# Editing a nanobody against phosphoribosylglycinamide formyltransferase

The target is phosphoribosylglycinamide formyltransferase from Actinomycetota.

Target sequence: MLKIRQICLNFPETEERLNHGMPAFAVKNRSAFVFVQESKQRKNASIWFKALREVQEELIEQDPDRFFAPPYLGPAGWAGLRLDIDLDWSEVAQAMEEAWRLVAPKRAIKELDEATL

Starting nanobody, numbered sequentially: QLQLVESGGGLVQAGGSLRLSCTASGSSYRMGWFRQGPGKEREFVASINVNSGSTYYVDSVKGRFTISRDNAKNTLYLQMNSLKSEDTAVYYCAARTSRFGSSYGHWGKGTRVTVSS

Predicted structure:
Amino acid sequence: MLKIRQICLNFPETEERLNHGMPAFAVKNRSAFVFVQESKQRKNASIWFKALREVQEELIEQDPDRFFAPPYLGPAGWAGLRLDIDLDWSEVAQAMEEAWRLVAPKRAIKELDEATL
Amino acid sequence: QLQLVESGGGLVQAGGSLRLSCTASGSSYRMGWFRQGPGKEREFVASINVNSGSTYYVDSVKGRFTISRDNAKNTLYLQMNSLKSEDTAVYYCAARTSRFGSSYGHWGKGTRVTVSS
């Protein structure tokens, strides 16, 4: 939970929102790109992240034990990742950045690209 | 490093056909063709999932262009039929090797296609 917040809030123009107890990360004045599905027992925790439909299909096809189509957002191409497993945090950071890139304005993307030289 | 080398471009009369090839030096999750016409921005043409073979096409080429892949040769093809002058462009092979990528990160140098009336 704290690591996801640290990753997401490092992106330009990004803010945390709370939607019926579900933390979300969104670009200011734009849509969310990540929702965090918390669990009472942590065993069923997951993140739901915006993705291209083709990416969602690839992830589920090649790694169905970790990736899935989340409720409500799956039909729109979003992907889910289980958090109750051993995580590669560099992989999680890549997924979060790419989800952010799908919703961010060009100026914010340019800011991030220039900072990572 | 993934290298992409296009071939098969040339001069062809309207109504004619041409087949482009792209040889890749490594694996990827998705490969595609983009094109850039004179004075225009680069635009998506077609893409194919490396494993499933699922394809996407821009509307202006549907029914005329076919994307395919030979897995044994690690080669991507674009069969272009019923060519029009508006298809004149430099055609680029592109690959997405990032698992979560919102865009293509690897590009060939391009092959020029000129459609004459």
């Amino acid at each position: 939970m704290l690591k996801i917040r640290q990753i997401c809030l490092n992106f330009p123009e990004t803010e945390e929102r709370l939607n019926h107890g579900m933390p979300a990360f969104a670009v200011k004045n734009r849509s969310a790109f990540v929702f965090v599905q918390e669990s009472k027992q942590r065993k069923n925790a997951s993140i739901w992240f915006k993705a291209l439909r083709e990416v969602q299909e690839e992830l589920i096809e090649q790694d169905p034990d970790r990736f899935f189509a989340p409720p409500y957002l799956g039909p729109a191409g979003w992907a889910g990742l289980r958090l109750d497993i051993d995580l590669d945090w560099s992989e999680v950071a890549q997924a979060m950045e790419e989800a952010w890139r799908l919703v961010a304005p060009k100026r914010a993307i340019k800011e991030l690209d220039e900072a990572t030289l | 490093q993934l290298q992409l080398v296009e071939s098969g471009g040339g001069l062809v009369q309207a109504g004619g056909s041409l087949r482009l090839s792209c040889t890749a030096s490594g694996s990827s999750y998705r490969m595609g063709w983009f094109r850039q016409g004179p004075g225009k921005e680069r635009e998506f043409v077609a893409s194919i999932n490396v494993n499933s073979g699922s394809t996407y096409y821009v509307d202006s080429v549907k029914g005329r262009f076919t994307i395919s892949r030979d897995n044994a040769k690690n080669t991507l093809y674009l069969q272009m039929n019923s060519l029009k002058s508006e298809d004149t462009a430099v055609y680029y092979c592109a690959a997405r090797t990032s698992r979560f990528g919102s865009s293509y990160g690897h590009w060939g140098k391009g092959t020029r296609v000129t459609v004459s009336s």

Every structure and binding change here is a computational prediction, not an experimental observation.

## N51L and F100L

The starting nanobody is our first reference. Its N51 grazes target Q62, while F100 nestles among target F49, L59, F67, E91, Q94, A95 and E98. If both become leucine, the nanobody is predicted to bind far less strongly.

No reliable pose emerges. Leucine may be too small for the aromatic ring's pocket, though N51L could also contribute.

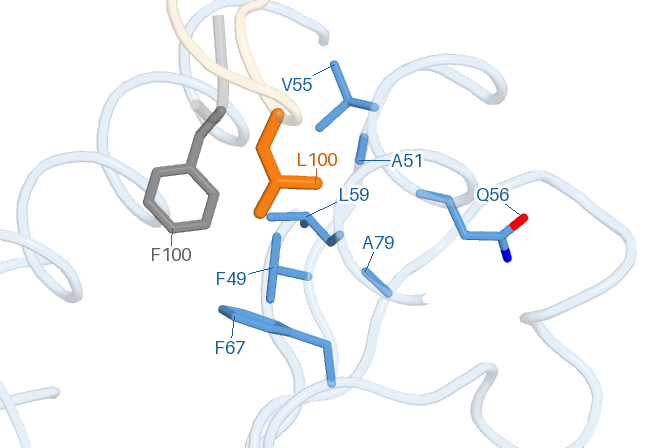
F100L overlaid on the reference pose near target F49, L59 and F67, with the old side chain gray, the new one orange and target residues blue. These views use one predicted model apiece and draw its polar contacts as dashes; the text goes by what most predictions agree on, which may be fewer bonds.

## R99Y and S102H

Binder R99 rests on target L59 and forms salt bridges with D63 and E91, close to the positive R66. Binder S102 hydrogen-bonds to target E98 and touches L102. Basically, R99Y with S102H pushes predicted binding sharply downward.

The new contacts are uncertain, but tyrosine cannot form arginine's salt bridges, a plausible cost.

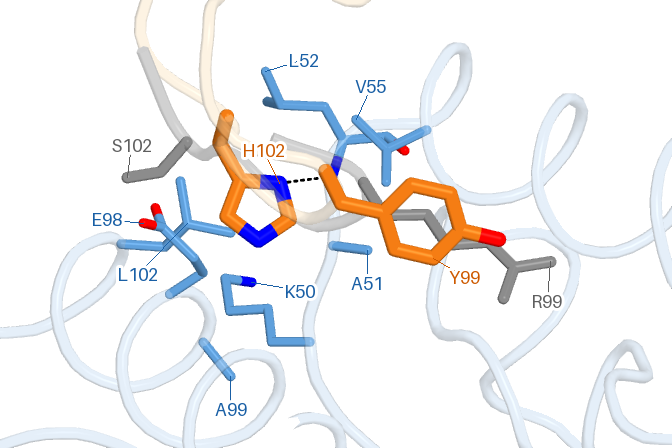
The S102H and R99Y variant, with target L52, V55, E98 and L102.

## Y56L and Y104D

Binder Y56 brushes target R53, E54 and E57, and binder Y104 just reaches E54. With Y56L and Y104D, predicted affinity is much worse.

The variant has no dependable pose, and such light contacts hardly explain the loss. Aspartate may repel target E54.

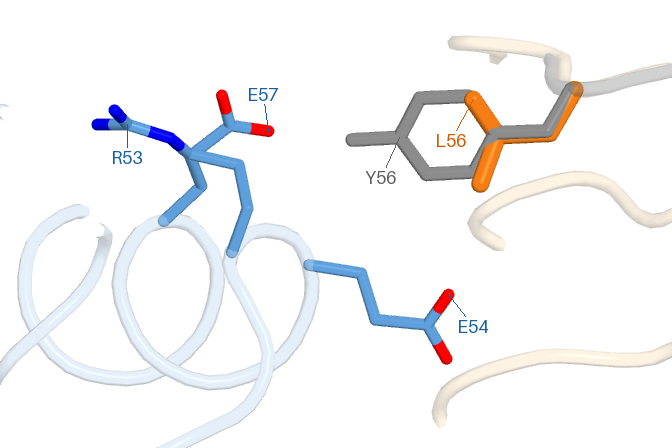
Y56L on the reference pose, beside target R53, E54 and E57.

## R99G and Y104H

These replacements remove the arginine bridging target D63 and E91 and change the tyrosine skimming target E54. In the prediction, they appear to impair binding severely.

The binding geometry is unresolved. Glycine offers neither charge nor side-chain packing, and it may also loosen the loop.

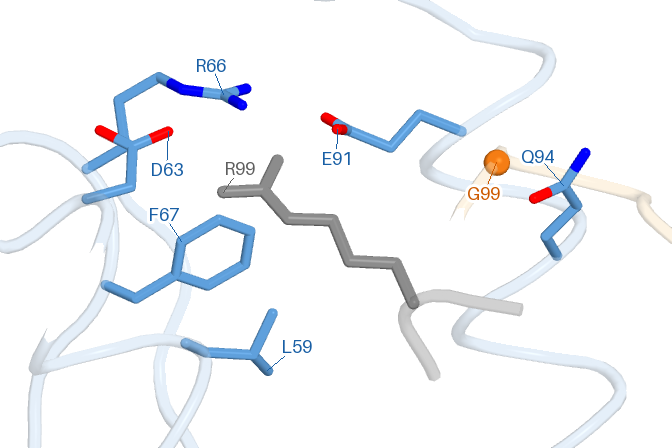
R99G on the reference pose, near target L59, D63, R66 and E91.

## V50I, G101P, S102V and S103G

Binder V50 and S103 have no steady contacts, G101 grazes target L52, V55 and E98, and binder S102 hydrogen-bonds to that glutamate. Carrying all four replacements, the binder is expected to attach far less firmly.

It cannot be placed with confidence. Valine lacks serine's hydroxyl, and the neighboring proline and glycine could reshape the loop holding binder F100.

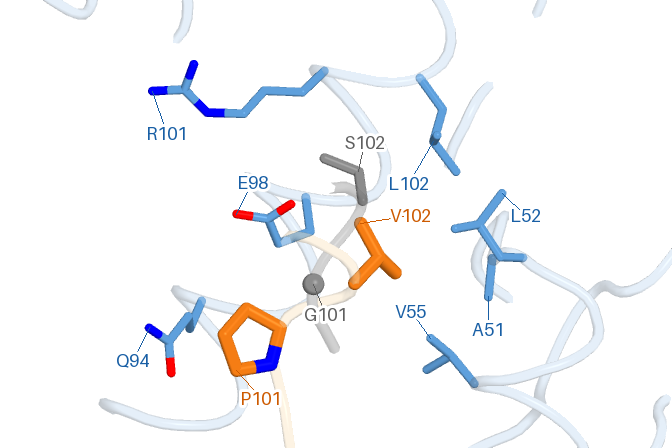
S102V and G101P, with target L52, V55, E98 and L102.

## R30T and S52G

Binder R30 forms salt bridges with target E54 and E58, while binder S52 lightly meets target E61. If the nanobody takes R30T and S52G, it is predicted to bind much less strongly.

There is no trustworthy pose to inspect. Losing a positive charge against this acidic helix seems the likeliest cause.

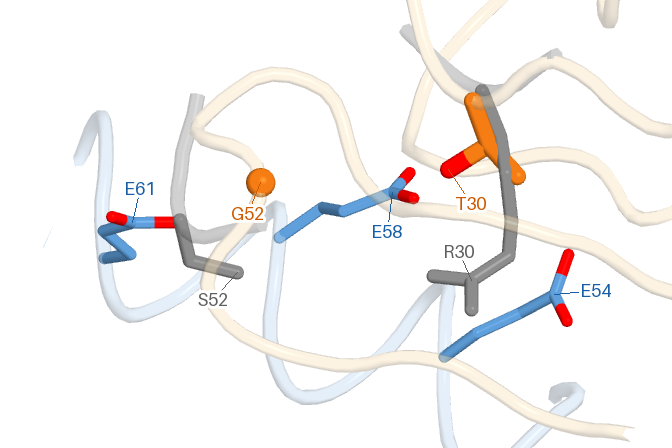
R30T and S52G on the reference pose, facing target E54, E58 and E61.

## N49D, R96K, S98D and R99S

Binder N49 hydrogen-bonds to target E58, and R96 pairs with target E54 and E58. Binder S98 brushes target E98, and R99 bridges target D63 and E91. Together, the four replacements push modelled binding steeply downward.

No clear pose results. Adding two acids and removing a positive charge probably sets up repulsion with this glutamate-rich surface.

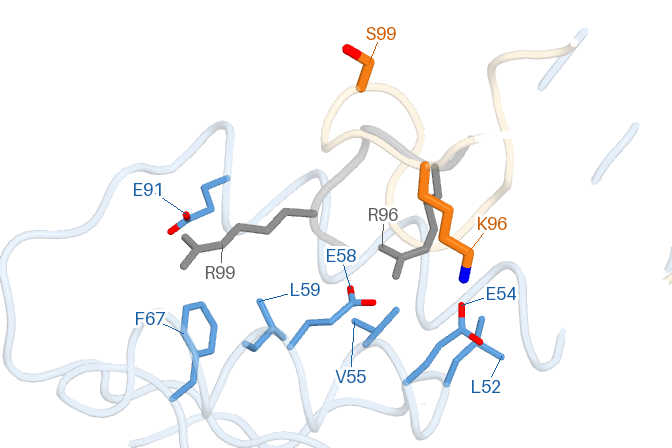
R99S and R96K on the reference pose, near target E54, E58, L59 and E91.

## R99Y and S102R

Tyrosine again replaces the arginine beside target E91, while arginine replaces the serine bonded to target E98. Predicted affinity for the target: greatly worsened.

The pose is again uncertain. A positive charge at binder position 102 apparently cannot stand in for the one at 99, though either replacement could be harmful.

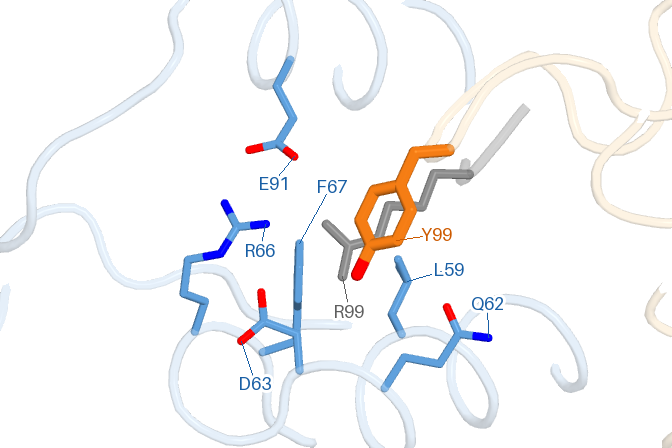
R99Y, with target L59, D63, R66 and E91.

## S47R, N49G, Y56V and R96K

Binder S47 and Y56 lightly touch the area around target E54. Binder N49 bonds to target E58, and R96 pairs with both glutamates. This combination appears to weaken computed binding drastically.

Without a convincing pose, the cause is open. Glycine gives up the side-chain hydrogen bond, and lysine may not reproduce arginine's reach.

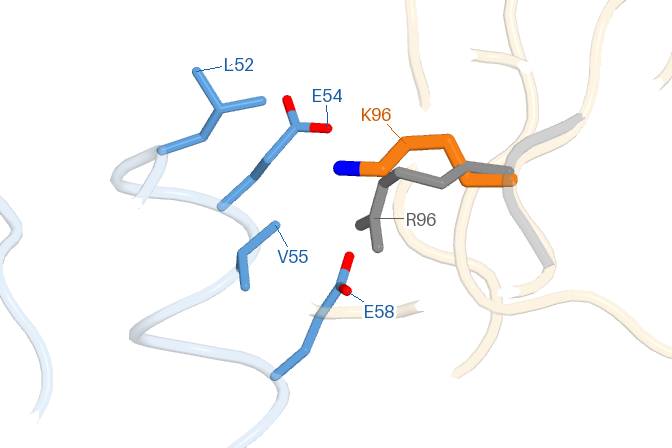
R96K on the reference pose, beside target L52, E54, V55 and E58.

## Y29A and Y56A

Binder Y29 skims target E58 and Q62, and Y56 skims target R53, E54 and E57. Carrying alanine at both positions, the binder is predicted to attach less firmly.

The loss is milder than the earlier ones, although the pose is still unreliable. These rings may support the binder's own shape.

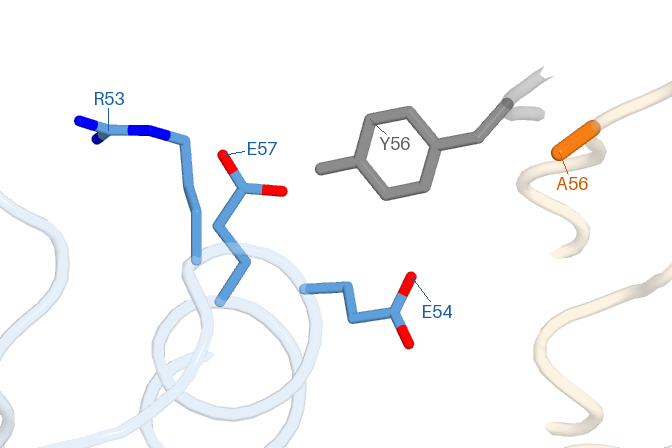
Y56A, with target R53, E54 and E57.

## R30N, N51W, S52Y and R99W

Binder R30 and R99 supply salt bridges, while N51 and S52 graze target Q62 and E61 respectively. If all four are replaced this way, the nanobody is expected to bind far less strongly.

No settled arrangement is found. Lost charge and crowding by three large rings are both plausible reasons. The starting nanobody is still the reference.

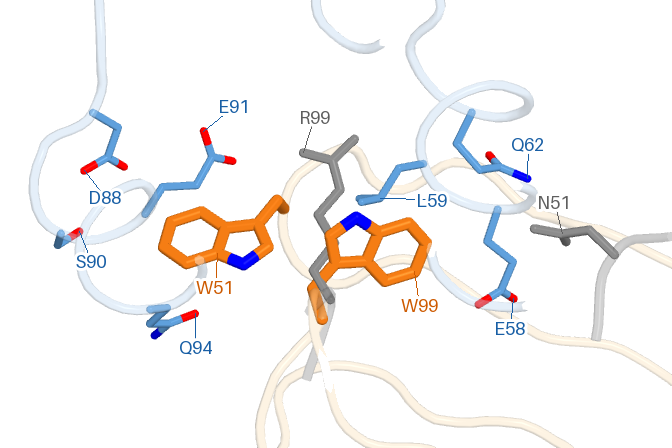
R99W and N51W, with target E58, L59, Q62 and E91.

## N49Y, R99K, S102P and S103E

Binder N49 bonds to target E58, R99 bridges target D63 and E91, and S102 bonds to target E98. Binder S103 has no steady partner. Basically, these replacements push predicted binding strongly upward, and the variant becomes the reference.

Binder Y49 keeps the hydrogen bond to target E58 and packs against both E58 and Q62. Binder K99 retains target L59 and E91 but gives up D63. Binder P102 trades its old contacts for packing against target L52, E54 and V55. Binder E103 has no steady contact, while Y29 now leans on target E58.

Broader packing, a retained positive charge and a stiffer loop may all help, but no single replacement can take the credit.

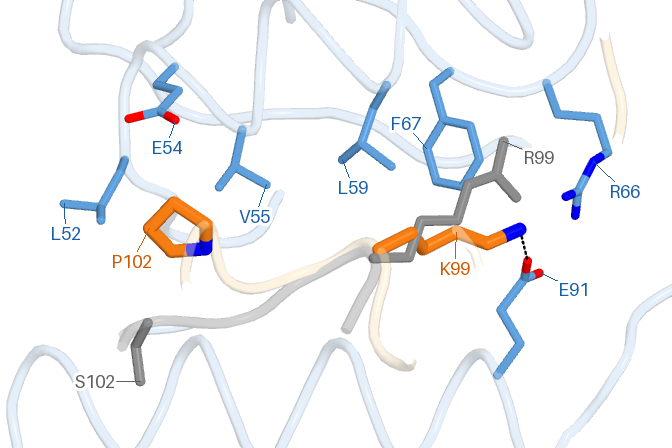
R99K and S102P, with target L52, V55, L59 and E91.

## S52T and G101T

In the new reference, binder S52 hydrogen-bonds to target Q62, and G101 only brushes target V55. With threonine at both positions, predicted affinity improves, so both carry forward into the reference.

Binder T52 preserves the hydrogen bond, T101 lies against target E98, and K99 gains contact with target F67. The modest extra bulk probably fills spare room at the interface.

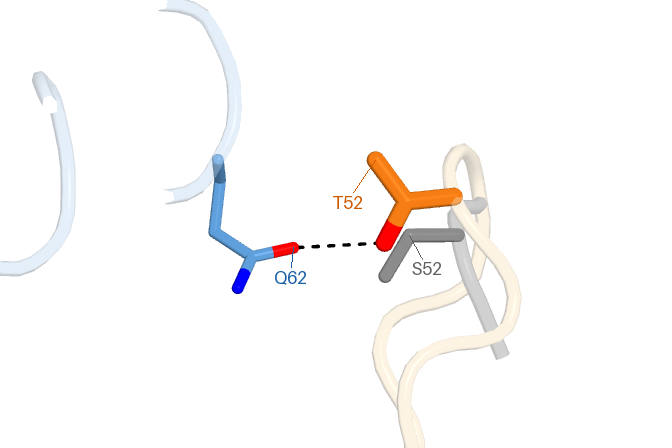
S52T beside target Q62.

## R30K, S54Y, K99I and P102E

Binder R30 now pairs with target E58, and S54 grazes target Q62. Binder K99 touches target L59 and F67 and bridges to E91, while binder P102 sits on target L52, E54 and V55. These replacements appear to impair predicted binding heavily.

The pose becomes uncertain. Isoleucine cannot keep the salt bridge, and glutamate probably suits the partly nonpolar, partly acidic patch poorly.

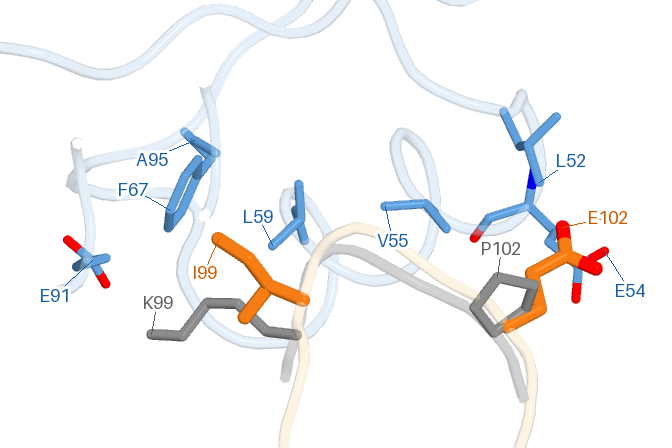
K99I and P102E on the reference pose, near target E54, V55, L59 and E91.

## Y49F and F100Y

This variant removes a hydroxyl from binder Y49, which bonds to target E58, and adds one to F100, in the pocket lined by target F49, L59 and F67. Carrying both, the binder is modelled to attach less firmly.

Binder F49 keeps its packing but loses the hydrogen bond. Binder Y100 stays in the pocket and gains a hydrogen bond to target E91. Binder T52 adds packing with target Q62, but Y29 loses its packing with target E58, as does P102 with target E54. The lost bond, or the cost of burying a hydroxyl, may outweigh the gains.

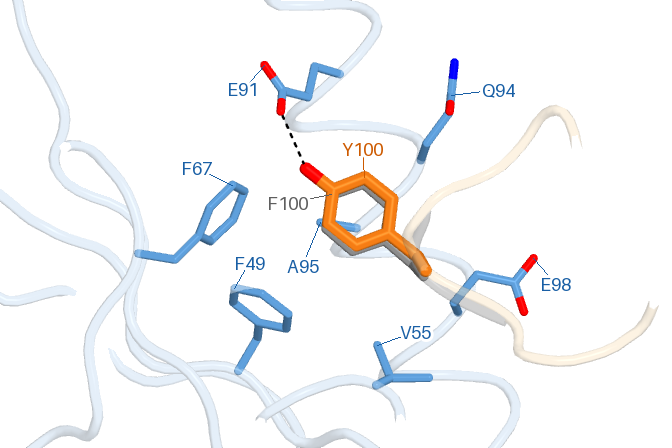
F100Y among target F49, F67, E91 and A95.

## K99V and T101V

Binder K99 lies across target L59 and F67 and pairs with E91, while binder T101 rests on target E98. If both become valine, the nanobody is predicted to bind much less strongly.

Binder V101 still meets target E98, but V99 only grazes target V55, E58, L59 and E91. This suggests that the short, uncharged side chain at 99 is the main problem.

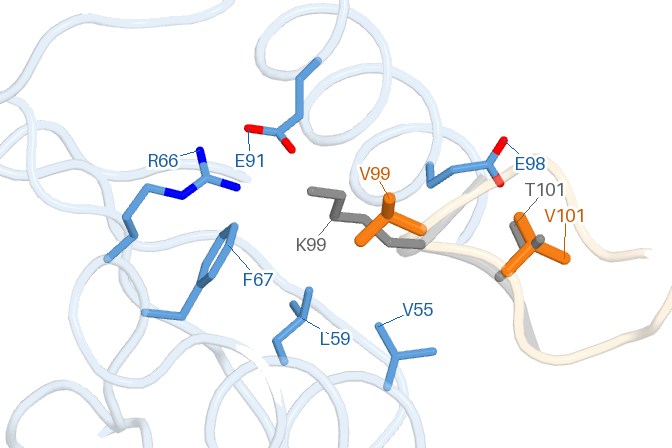
K99V and T101V, with target L59, F67, E91 and E98.

## What the predictions favor

The best design carries N49Y, S52T, R99K, G101T, S102P and S103E. It has a confidently modelled interface and is predicted to bind far better than the start.

Final sequence: QLQLVESGGGLVQAGGSLRLSCTASGSSYRMGWFRQGPGKEREFVASIYVNTGSTYYVDSVKGRFTISRDNAKNTLYLQMNSLKSEDTAVYYCAARTSKFTPEYGHWGKGTRVTVSS

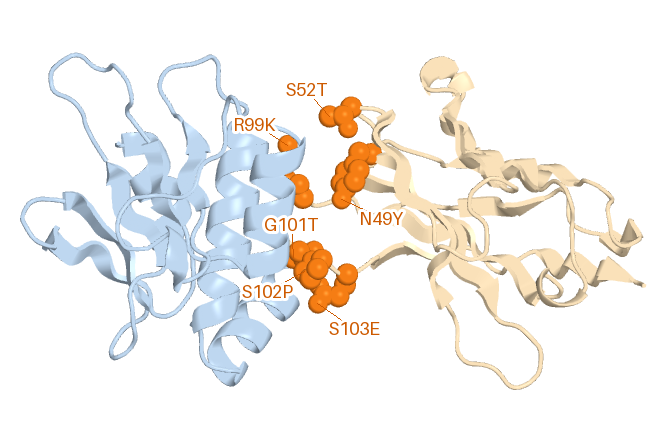
The final complex, with the target pale blue, the binder pale orange and side chains that differ from the start as orange spheres.

The predictions favor a binder that surrounds target E58, using salt bridges from R30 and R96, a hydrogen-bonding ring at 49 and packing from Y29. Along the same helix, binder T52 and Y56 offer hydrogen bonds to target Q62 and E61 respectively.

In the binder's long loop, they favor a long, positive side chain at 99 that reaches target E91, and phenylalanine at 100 for the largely hydrophobic pocket. Threonine at 101 fits against target E98, and proline at 102 against target L52 and V55.

They disfavor removing those positive charges, placing acids against the target's glutamates, shrinking the interface's aromatic rings, or moving the hydroxyl from binder position 49 to 100. Because every variant combines replacements, each single-position preference remains an inference.